The target is the DUF2442 domain-containing protein from Martelella sp. AD-3.

Target sequence: MVSVGRRVPRLAAVEPREGRKLFVRFDDGREKTVDLAPALESRRLYKPLREDDALFRSFRINEYRNAIEWNDALDFSAMWLEALPPSEFTNDDFHSTMERQDRSEP

Starting antibody sequence, VH and VL: VH: QVQLQQSGAELMKPGASVKISCKATGYTFTSYEMAWVKQRPGHGLEWIGEIDIEDGETNYNEKFKGKATFTADTSSNTAYMQLSSLTSEDSAVYYCARIDDHTGGLDYWGQGTTLTVSS VL: DIQMTQTTSSLSASLGDRVTISCRASQDVVFGLNWYQQKPDGTVKLLIYYNYKLASGVPSRFSGSGSGTDYSLTISNLEQEDIATYFCQQSLIFPFTFGGGTKLEIK

Structure prediction before any mutation:
Amino acid sequence: MVSVGRRVPRLAAVEPREGRKLFVRFDDGREKTVDLAPALESRRLYKPLREDDALFRSFRINEYRNAIEWNDALDFSAMWLEALPPSEFTNDDFHSTMERQDRSEP
Amino acid sequence: QVQLQQSGAELMKPGASVKISCKATGYTFTSYEMAWVKQRPGHGLEWIGEIDIEDGETNYNEKFKGKATFTADTSSNTAYMQLSSLTSEDSAVYYCARIDDHTGGLDYWGQGTTLTVSS
Amino acid sequence: DIQMTQTTSSLSASLGDRVTISCRASQDVVFGLNWYQQKPDGTVKLLIYYNYKLASGVPSRFSGSGSGTDYSLTISNLEQEDIATYFCQQSLIFPFTFGGGTKLEIK
């Protein structure tokens, strides 16, 4: 089969962070943390994801790795994740925040 | 047929407050979110924010926090926007518009309410 | 906020012409691009959503195209009723910002 047309990003990993933020790694190695909250606004289709933390955190990467899915009803495309701006520092910013060596243990 | 009927034009003095209404007919009011949009010459259209009619939850563009307050009355199928501490910068046409559930597009608009704030 | 730019503020064309109105986003908006028509009396209608799809009741002479940051609304066979101002809008990231509008006049 020959793939023709626009290059489509593929997801290697997606991990929840606080609130509605997700860490995202693409198959080409790019990584970022994005905040889905402003992308979930105004669409009542996404209202359950805004209101239910457990539901939001239950996503899976789909079979084709081109979206994340919640149950069999909702999805959010990898292209949308790719377009969202980074919400915090990323691996690209790692060197500029070297003092941020993991101090998560209080 | 979906219709959004807004209240009439308002002439206000600086410092006052005004409440604009938007009465919905032709659809289930509680099934959709309602957006509010500001239009000034030279500034185009600005999305002020929205209210989920079912539970009253609001979301405001940061630019309008403290200026605009949304409410709704499900018994009268009417959404409201209150603008406080009026200045000449608030002179504009204001629209209510229904947000389509899937697309996020504003599929039906009210006729607009002209607000003039003058000394 | 995502900035939406319609660099052409007004356009004149003849009846029957093909007209293209441009819209540029400050970042990729991934199909989250809508078009609205505002008639001279102030009434507003949704024309196009998801960049390609016609809203209910919109004549097929209207079409949307583009991707990434560059989008266009095309009106084939311009009619008198198409005198209006046209706005693009991104619906990717709140706040859902609009372009400045393009006023279309008939010569």

Every structure and every binding outcome described here is a structure prediction model's computation; no assay has measured any of them.

Take the starting antibody as the parent sequence, with residues numbered sequentially along each chain. Rate VH Ile99→Leu, a substitution in CDR-H3, as a modification to the binder's binding.

Result: Harmful, most likely; this design is predicted to bind worse, and the parent sequence stays. In the parent, VH Ile99 lies against the target's Ser42, while the leucine only grazes it. Nearby, VH Glu33 loses its contact with Ser42 and its salt bridge with the target's Arg50, although VH Glu57 gains salt bridges with Lys47 and Arg50, and VH Asp101 reaches Leu45. Isoleucine and leucine are equally greasy and similar in size, so the difference in side-chain shape is the likelier cause.

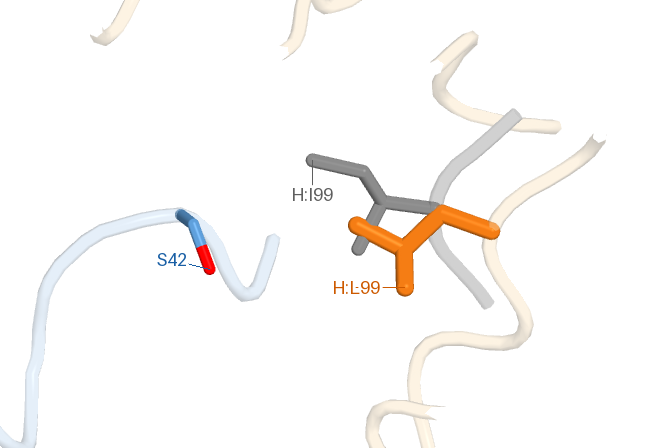
VH Ile99→Leu beside the target's Ser42, with the old side chain in gray, the new one in orange and the target residue in blue. The close-ups each come from a single predicted structure, whose polar contacts are dashed; a bond that most other predictions lack is treated as absent in the text.

For the VL Phe31→Asp variant, a CDR-L1 substitution in the same parent sequence, indicate the direction of any change in binding to the target.

Result: No directional change is predicted, so the parent sequence stays. VL Phe31 has only a slight contact with the target's Arg6, and the aspartate has an equally slight one with Ser3. Elsewhere, the backbone of VL Leu92 loses its hydrogen bond to Trp80. An aromatic ring gives way to a charged group at little cost, probably because this position hardly meets the target.

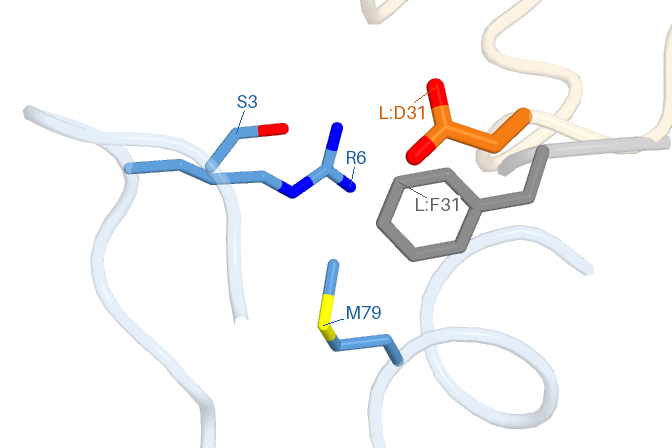
VL Phe31→Asp, drawn with the target's Ser3, Arg6 and Met79.

After VL Leu92→Phe, a substitution in CDR-L3, does the binder bind the target more or less avidly?

Result: More avidly, it seems; this design is predicted to improve on the parent sequence and replaces it. VL Leu92 rests against the target's Trp80 and also hydrogen-bonds to it through its backbone. The phenylalanine gives up that hydrogen bond but covers Trp80, Ala83 and Leu84 together. VL Val30 now meets Trp80 as well, and VH Glu57 forms a salt bridge with Lys47. There are losses too: VH Glu33 and VH Glu50 let go of Ser42, and the backbone of VL Ser91 no longer bonds to Arg43. The likely benefit is that a larger aromatic side chain buries more of this nonpolar patch.

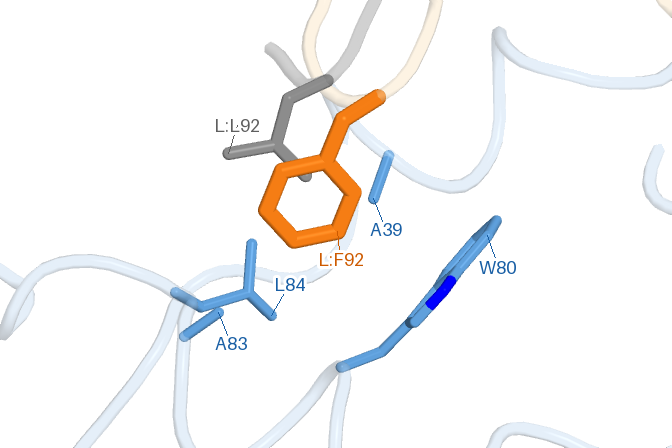
VL Leu92→Phe, drawn with the target's Ala39, Trp80, Ala83 and Leu84.

The parent sequence now carries VL Phe92. True or false: VL Phe96→Val, also in CDR-L3, makes the binder a weaker binder of the target.

Result: True, it is predicted to become weaker, and the parent sequence stays. VL Phe96 lies against the target's Glu41 and Ser42, whereas the valine keeps no lasting contact. The neighbors shift: the backbones of VL Ser91 and VL Phe92 gain hydrogen bonds to Arg43 and Ser42, and VL Ile93 trades Leu84 for Ala39. These gains do not appear to make up for the loss, presumably because valine is too small to reach the surface that phenylalanine covers.

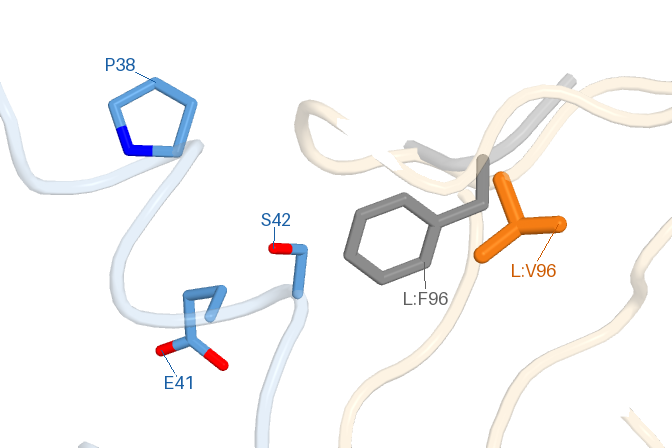
VL Phe96→Val, drawn with the target's Pro38, Glu41 and Ser42.

Rate VH Glu33→Ser, a substitution in CDR-H1, as a modification to the binder's binding.

Result: Harmful, most likely; predicted binding is worse, and the parent sequence stays. VH Glu33 sits against the target's Arg44, and the serine scarcely reaches it. The backbone of VH Asp101 gains a hydrogen bond to Arg43, apparently without compensating. Serine is shorter and uncharged, so the probable cost is a negative charge missing from a surface rich in arginine.

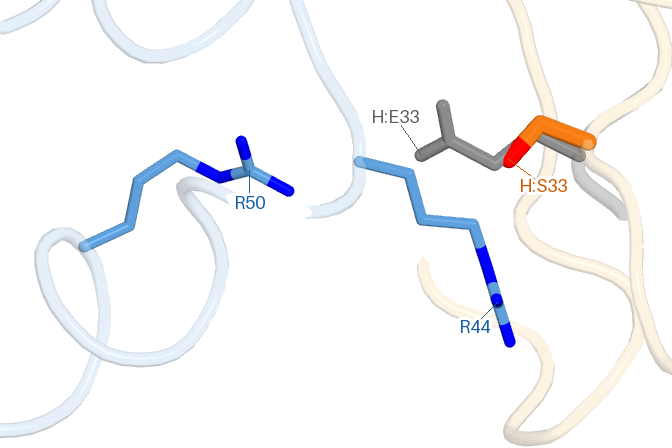
VH Glu33→Ser, drawn with the target's Arg44 and Arg50.

VL Phe31→Asp returns, this time in the parent sequence that carries VL Phe92. For this variant, indicate the direction of any change in binding to the target.

Result: Upward: binding is predicted to improve, and this design becomes the parent sequence. Neither the phenylalanine nor the aspartate holds a lasting contact with the target here. The one recorded change is at a distance, where VL Tyr50 gains a hydrogen bond to Arg43. The contacts do not really explain the improvement. The same substitution looks neutral when VL Leu92 is present, so its effect may depend on the surrounding sequence.

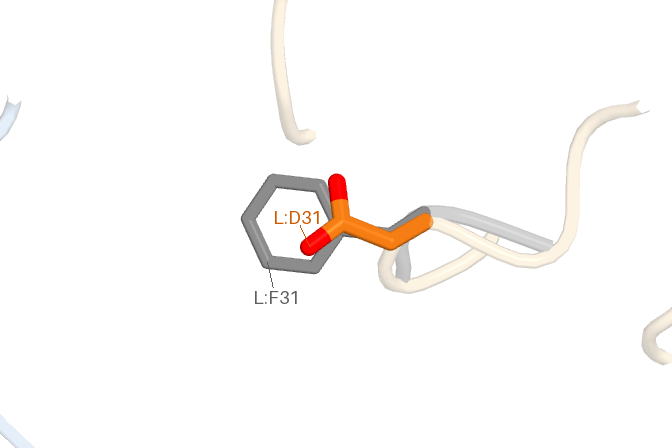
VL Phe31→Asp in the parent carrying VL Phe92, with no target residue close enough to be drawn.

The parent sequence now has VL Asp31 and VL Phe92. After VL Gly32→Gln, next door in CDR-L1, does the binder bind the target more or less avidly?

Result: Apparently neither; predicted binding looks unchanged, and the parent sequence stays. VL Gly32 has no lasting contact, while the glutamine hydrogen-bonds to the target's Arg43 and rests against Trp80. The backbones of VH Thr103 and VL Ser91 also gain hydrogen bonds to Arg43. Against this, VL Tyr50 loses its bond to Arg43, and the side chain of VH Asp101 loses its bonds to the backbone of Arg44 and Leu45. The new contacts probably just offset the lost ones.

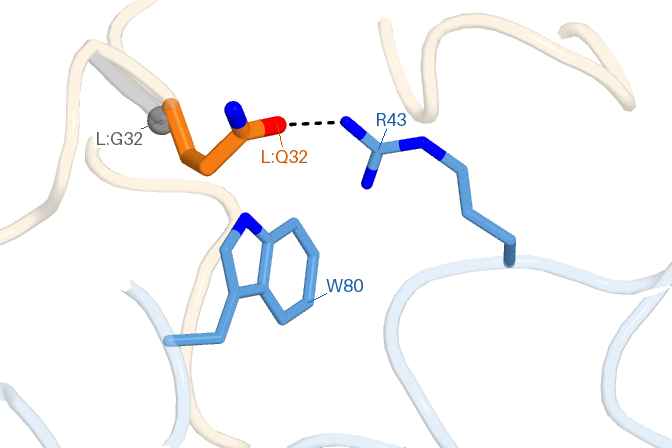
VL Gly32→Gln, drawn with the target's Arg43 and Trp80.

True or false: VL Ser91→Ala, a small substitution in CDR-L3, makes the binder a weaker binder of the target.

Result: True, it is predicted to become weaker, and the parent sequence stays. VL Ser91 only brushes the target's Ser42, and the alanine gains a backbone hydrogen bond to Arg43. VH Glu50 also gains contact and a hydrogen bond with Ser42. Meanwhile, VL Tyr50 loses its bond to Arg43, and VH Asp101 loses one to the backbone of Leu45. With gains and losses this mixed, the contacts do not settle why the design does worse.

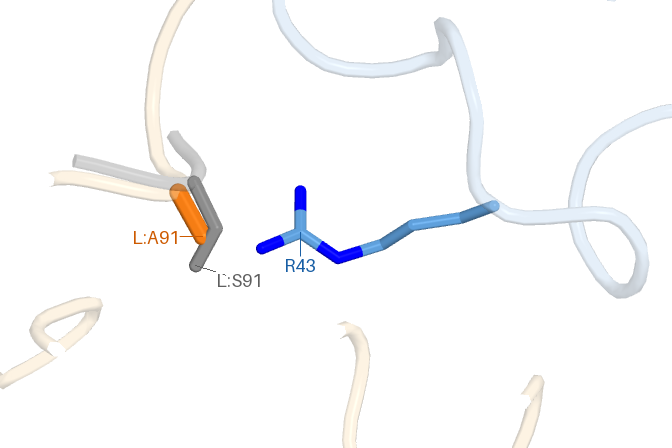
VL Ser91→Ala, drawn with the target's Arg43.

Rate VH Asp55→Trp, a substitution in CDR-H2, as a modification to the binder's binding.

Result: Harmful, most likely, and by a large margin in the prediction; the parent sequence stays. VH Asp55 forms a salt bridge with the target's Lys47, although it also sits near the like-charged Glu51. The tryptophan lies against Lys47 without any charge to pair with it, and the neighboring VH Asp52 loses its own salt bridge to that lysine. New contacts from VH Glu33 and VH Glu50 to Ser42, and from VH Asp101 to Leu45, do not rescue the design. A bulky neutral ring seems a poor substitute for a negative charge facing a lysine.

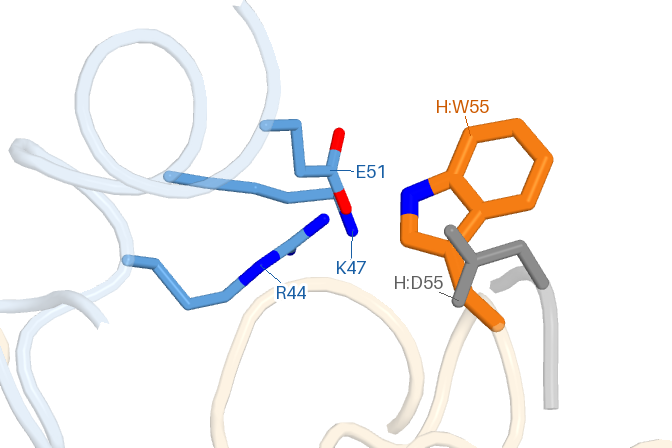
VH Asp55→Trp, drawn with the target's Arg44, Lys47 and Glu51.

For the VL Phe92→Thr variant, indicate the direction of any change in binding to the target.

Result: Downward: binding is predicted to deteriorate greatly, and the parent sequence stays. VL Phe92 covers the target's Trp80, Ala83 and Leu84, but the threonine keeps only Trp80. VL Gln27 loses its hydrogen bond to the backbone of Ala83, and VH Glu33 its salt bridge with Arg50. VH Glu50 moves away from the like-charged Glu41 and bonds to Ser42, and the backbone of VH Thr30 bonds to Arg44, yet the design still falls far behind. Threonine is small and partly polar, which probably leaves the nonpolar patch poorly covered.

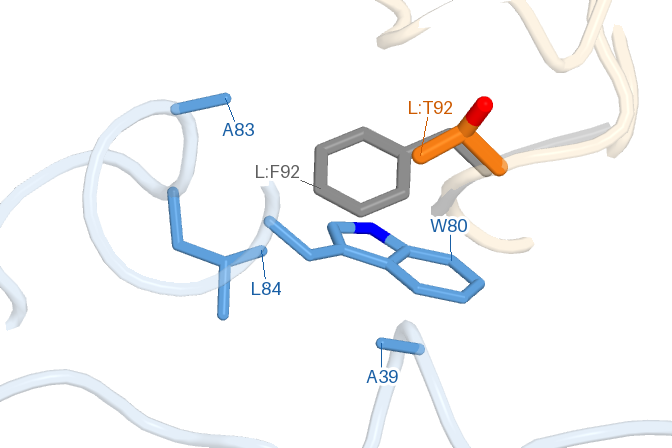
VL Phe92→Thr, drawn with the target's Ala39, Trp80, Ala83 and Leu84.

After VL Phe96→Val, now tried in the parent sequence with VL Asp31, does the binder bind the target more or less avidly?

Result: Less avidly, it seems; predicted binding is worse, and the parent sequence stays. The valine again loses the contact that VL Phe96 makes with the target's Glu41 and Ser42. VH Glu33 drops its salt bridge with Arg50, and VH Asp101 exchanges its hydrogen bonds to the backbone of Arg44 and Leu45 for a salt bridge with Arg44. VH His102 reaches Leu45, and the backbone of VL Ser91 bonds to Ser42. The small side chain is again the likely problem.

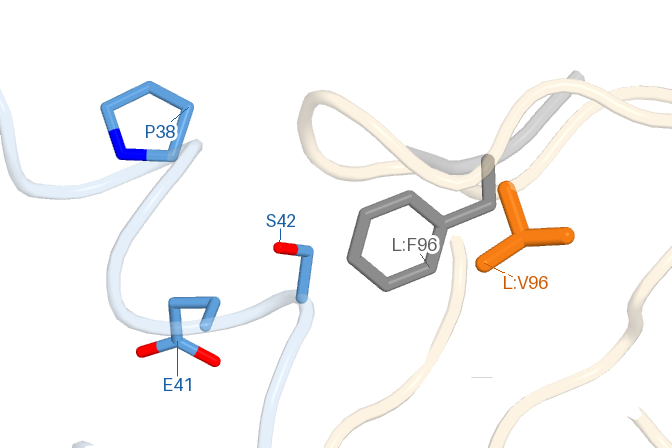
VL Phe96→Val in the parent carrying VL Asp31, drawn with the target's Pro38, Glu41 and Ser42.

True or false: VL Phe96→Leu makes the binder a weaker binder of the target.

Result: True, it is predicted to become weaker, and the parent sequence stays. The leucine only skims the target's Ser42 and loses Glu41. The backbones of VL Ser91 and VL Phe92 gain hydrogen bonds to Arg43 and Ser42, and VL Ile93 swaps Leu84 for Ala39. VH Glu33 loses its salt bridge with Arg50, and VH Asp101 its bond to the backbone of Leu45. Leucine is larger than valine but still lacks the broad ring, which is probably what this position needs.

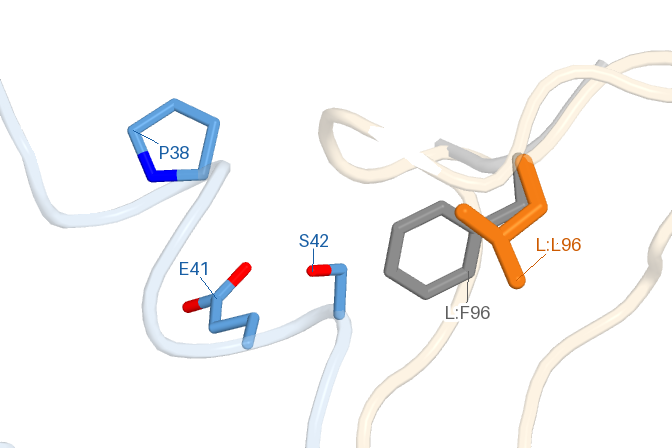
VL Phe96→Leu, drawn with the target's Pro38, Glu41 and Ser42.

Rate VH Asp52→Asn, a substitution in CDR-H2, as a modification to the binder's binding.

Result: Harmful, most likely, with a large predicted loss; the parent sequence stays. VH Asp52 forms salt bridges with the target's Arg44 and Lys47, while the asparagine has only faint contact with either. VL Tyr50 also loses its hydrogen bond to Arg43. Asparagine nearly matches aspartate in size but has no charge, so the lost charge is the likely reason.

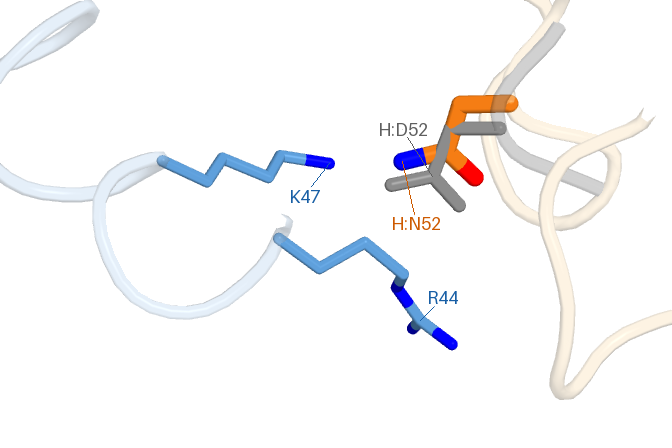
VH Asp52→Asn, drawn with the target's Arg44 and Lys47.

For the VH Tyr32→Trp variant, in CDR-H1, indicate the direction of any change in binding to the target.

Result: Downward: binding is predicted to deteriorate, and the parent sequence stays. Both the tyrosine and the tryptophan make only marginal contact with the target's Arg44, and VL Ile93 even gains contact with Pro85. The contacts therefore do not explain the loss. The bulkier ring may disturb the binder's own loops, but that is a guess.

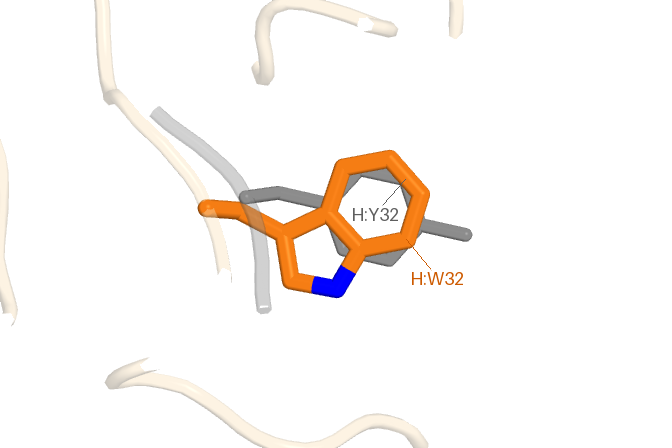
VH Tyr32→Trp, with no target residue close enough to be drawn.

After VH Glu33→Asp, does the binder bind the target more or less avidly?

Result: Apparently neither; predicted binding looks unchanged, and the parent sequence stays. VH Glu33 lies against the target's Arg44 and forms a salt bridge with Arg50, while the shorter aspartate forms one with Arg44 instead. The negative charge survives and still finds an arginine, which probably explains why this design holds up where serine does not.

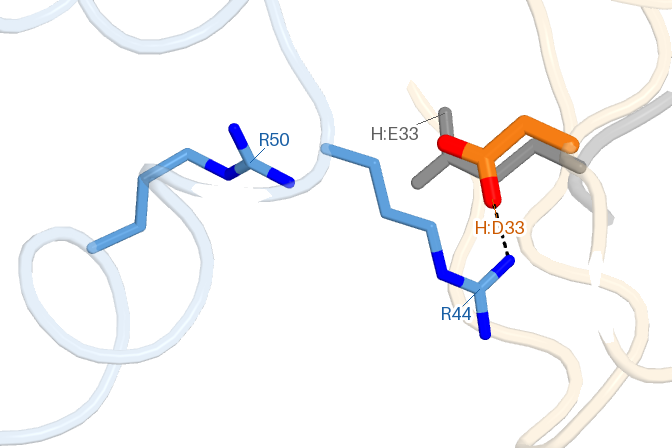
VH Glu33→Asp, drawn with the target's Arg44 and Arg50.

The overall best design is therefore the parent sequence with VL Leu92→Phe and VL Phe31→Asp, predicted to bind far better than the starting antibody.

Final sequence, VH and VL: VH: QVQLQQSGAELMKPGASVKISCKATGYTFTSYEMAWVKQRPGHGLEWIGEIDIEDGETNYNEKFKGKATFTADTSSNTAYMQLSSLTSEDSAVYYCARIDDHTGGLDYWGQGTTLTVSS VL: DIQMTQTTSSLSASLGDRVTISCRASQDVVDGLNWYQQKPDGTVKLLIYYNYKLASGVPSRFSGSGSGTDYSLTISNLEQEDIATYFCQQSFIFPFTFGGGTKLEIK

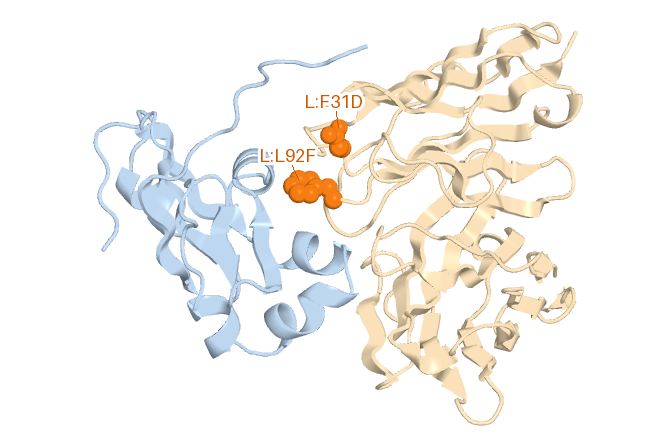
The whole final complex, with the target in pale blue, the binder in pale orange and the side chains that differ from the start as orange spheres.

What does this target want from a binder? The predictions favor two kinds of surface, one on each chain. On VH, they favor negative charge facing the target's Arg44, Lys47 and Arg50. Positions 52 and 55 do best as aspartate, and losing either charge is costly; position 33 accepts glutamate or aspartate but not serine. On VL, they favor aromatic side chains in CDR-L3. Phenylalanine at 92 covers Trp80, Ala83 and Leu84 better than leucine and much better than threonine, and phenylalanine at 96 outdoes both valine and leucine against Glu41 and Ser42.

Other positions teach more cautiously. Aspartate at VL 31 helps alongside Phe92 but not alongside Leu92, for reasons the contacts leave open. Glutamine at VL 32 adds contacts without predicted benefit, a reminder that more contacts need not mean better binding. VH Ile99, VH Tyr32 and VL Ser91 are best left alone, though only one replacement is tried at each. Above all, the predictions advise against neutralizing the VH acids that face the basic patch, or shrinking the VL aromatics that cover the target.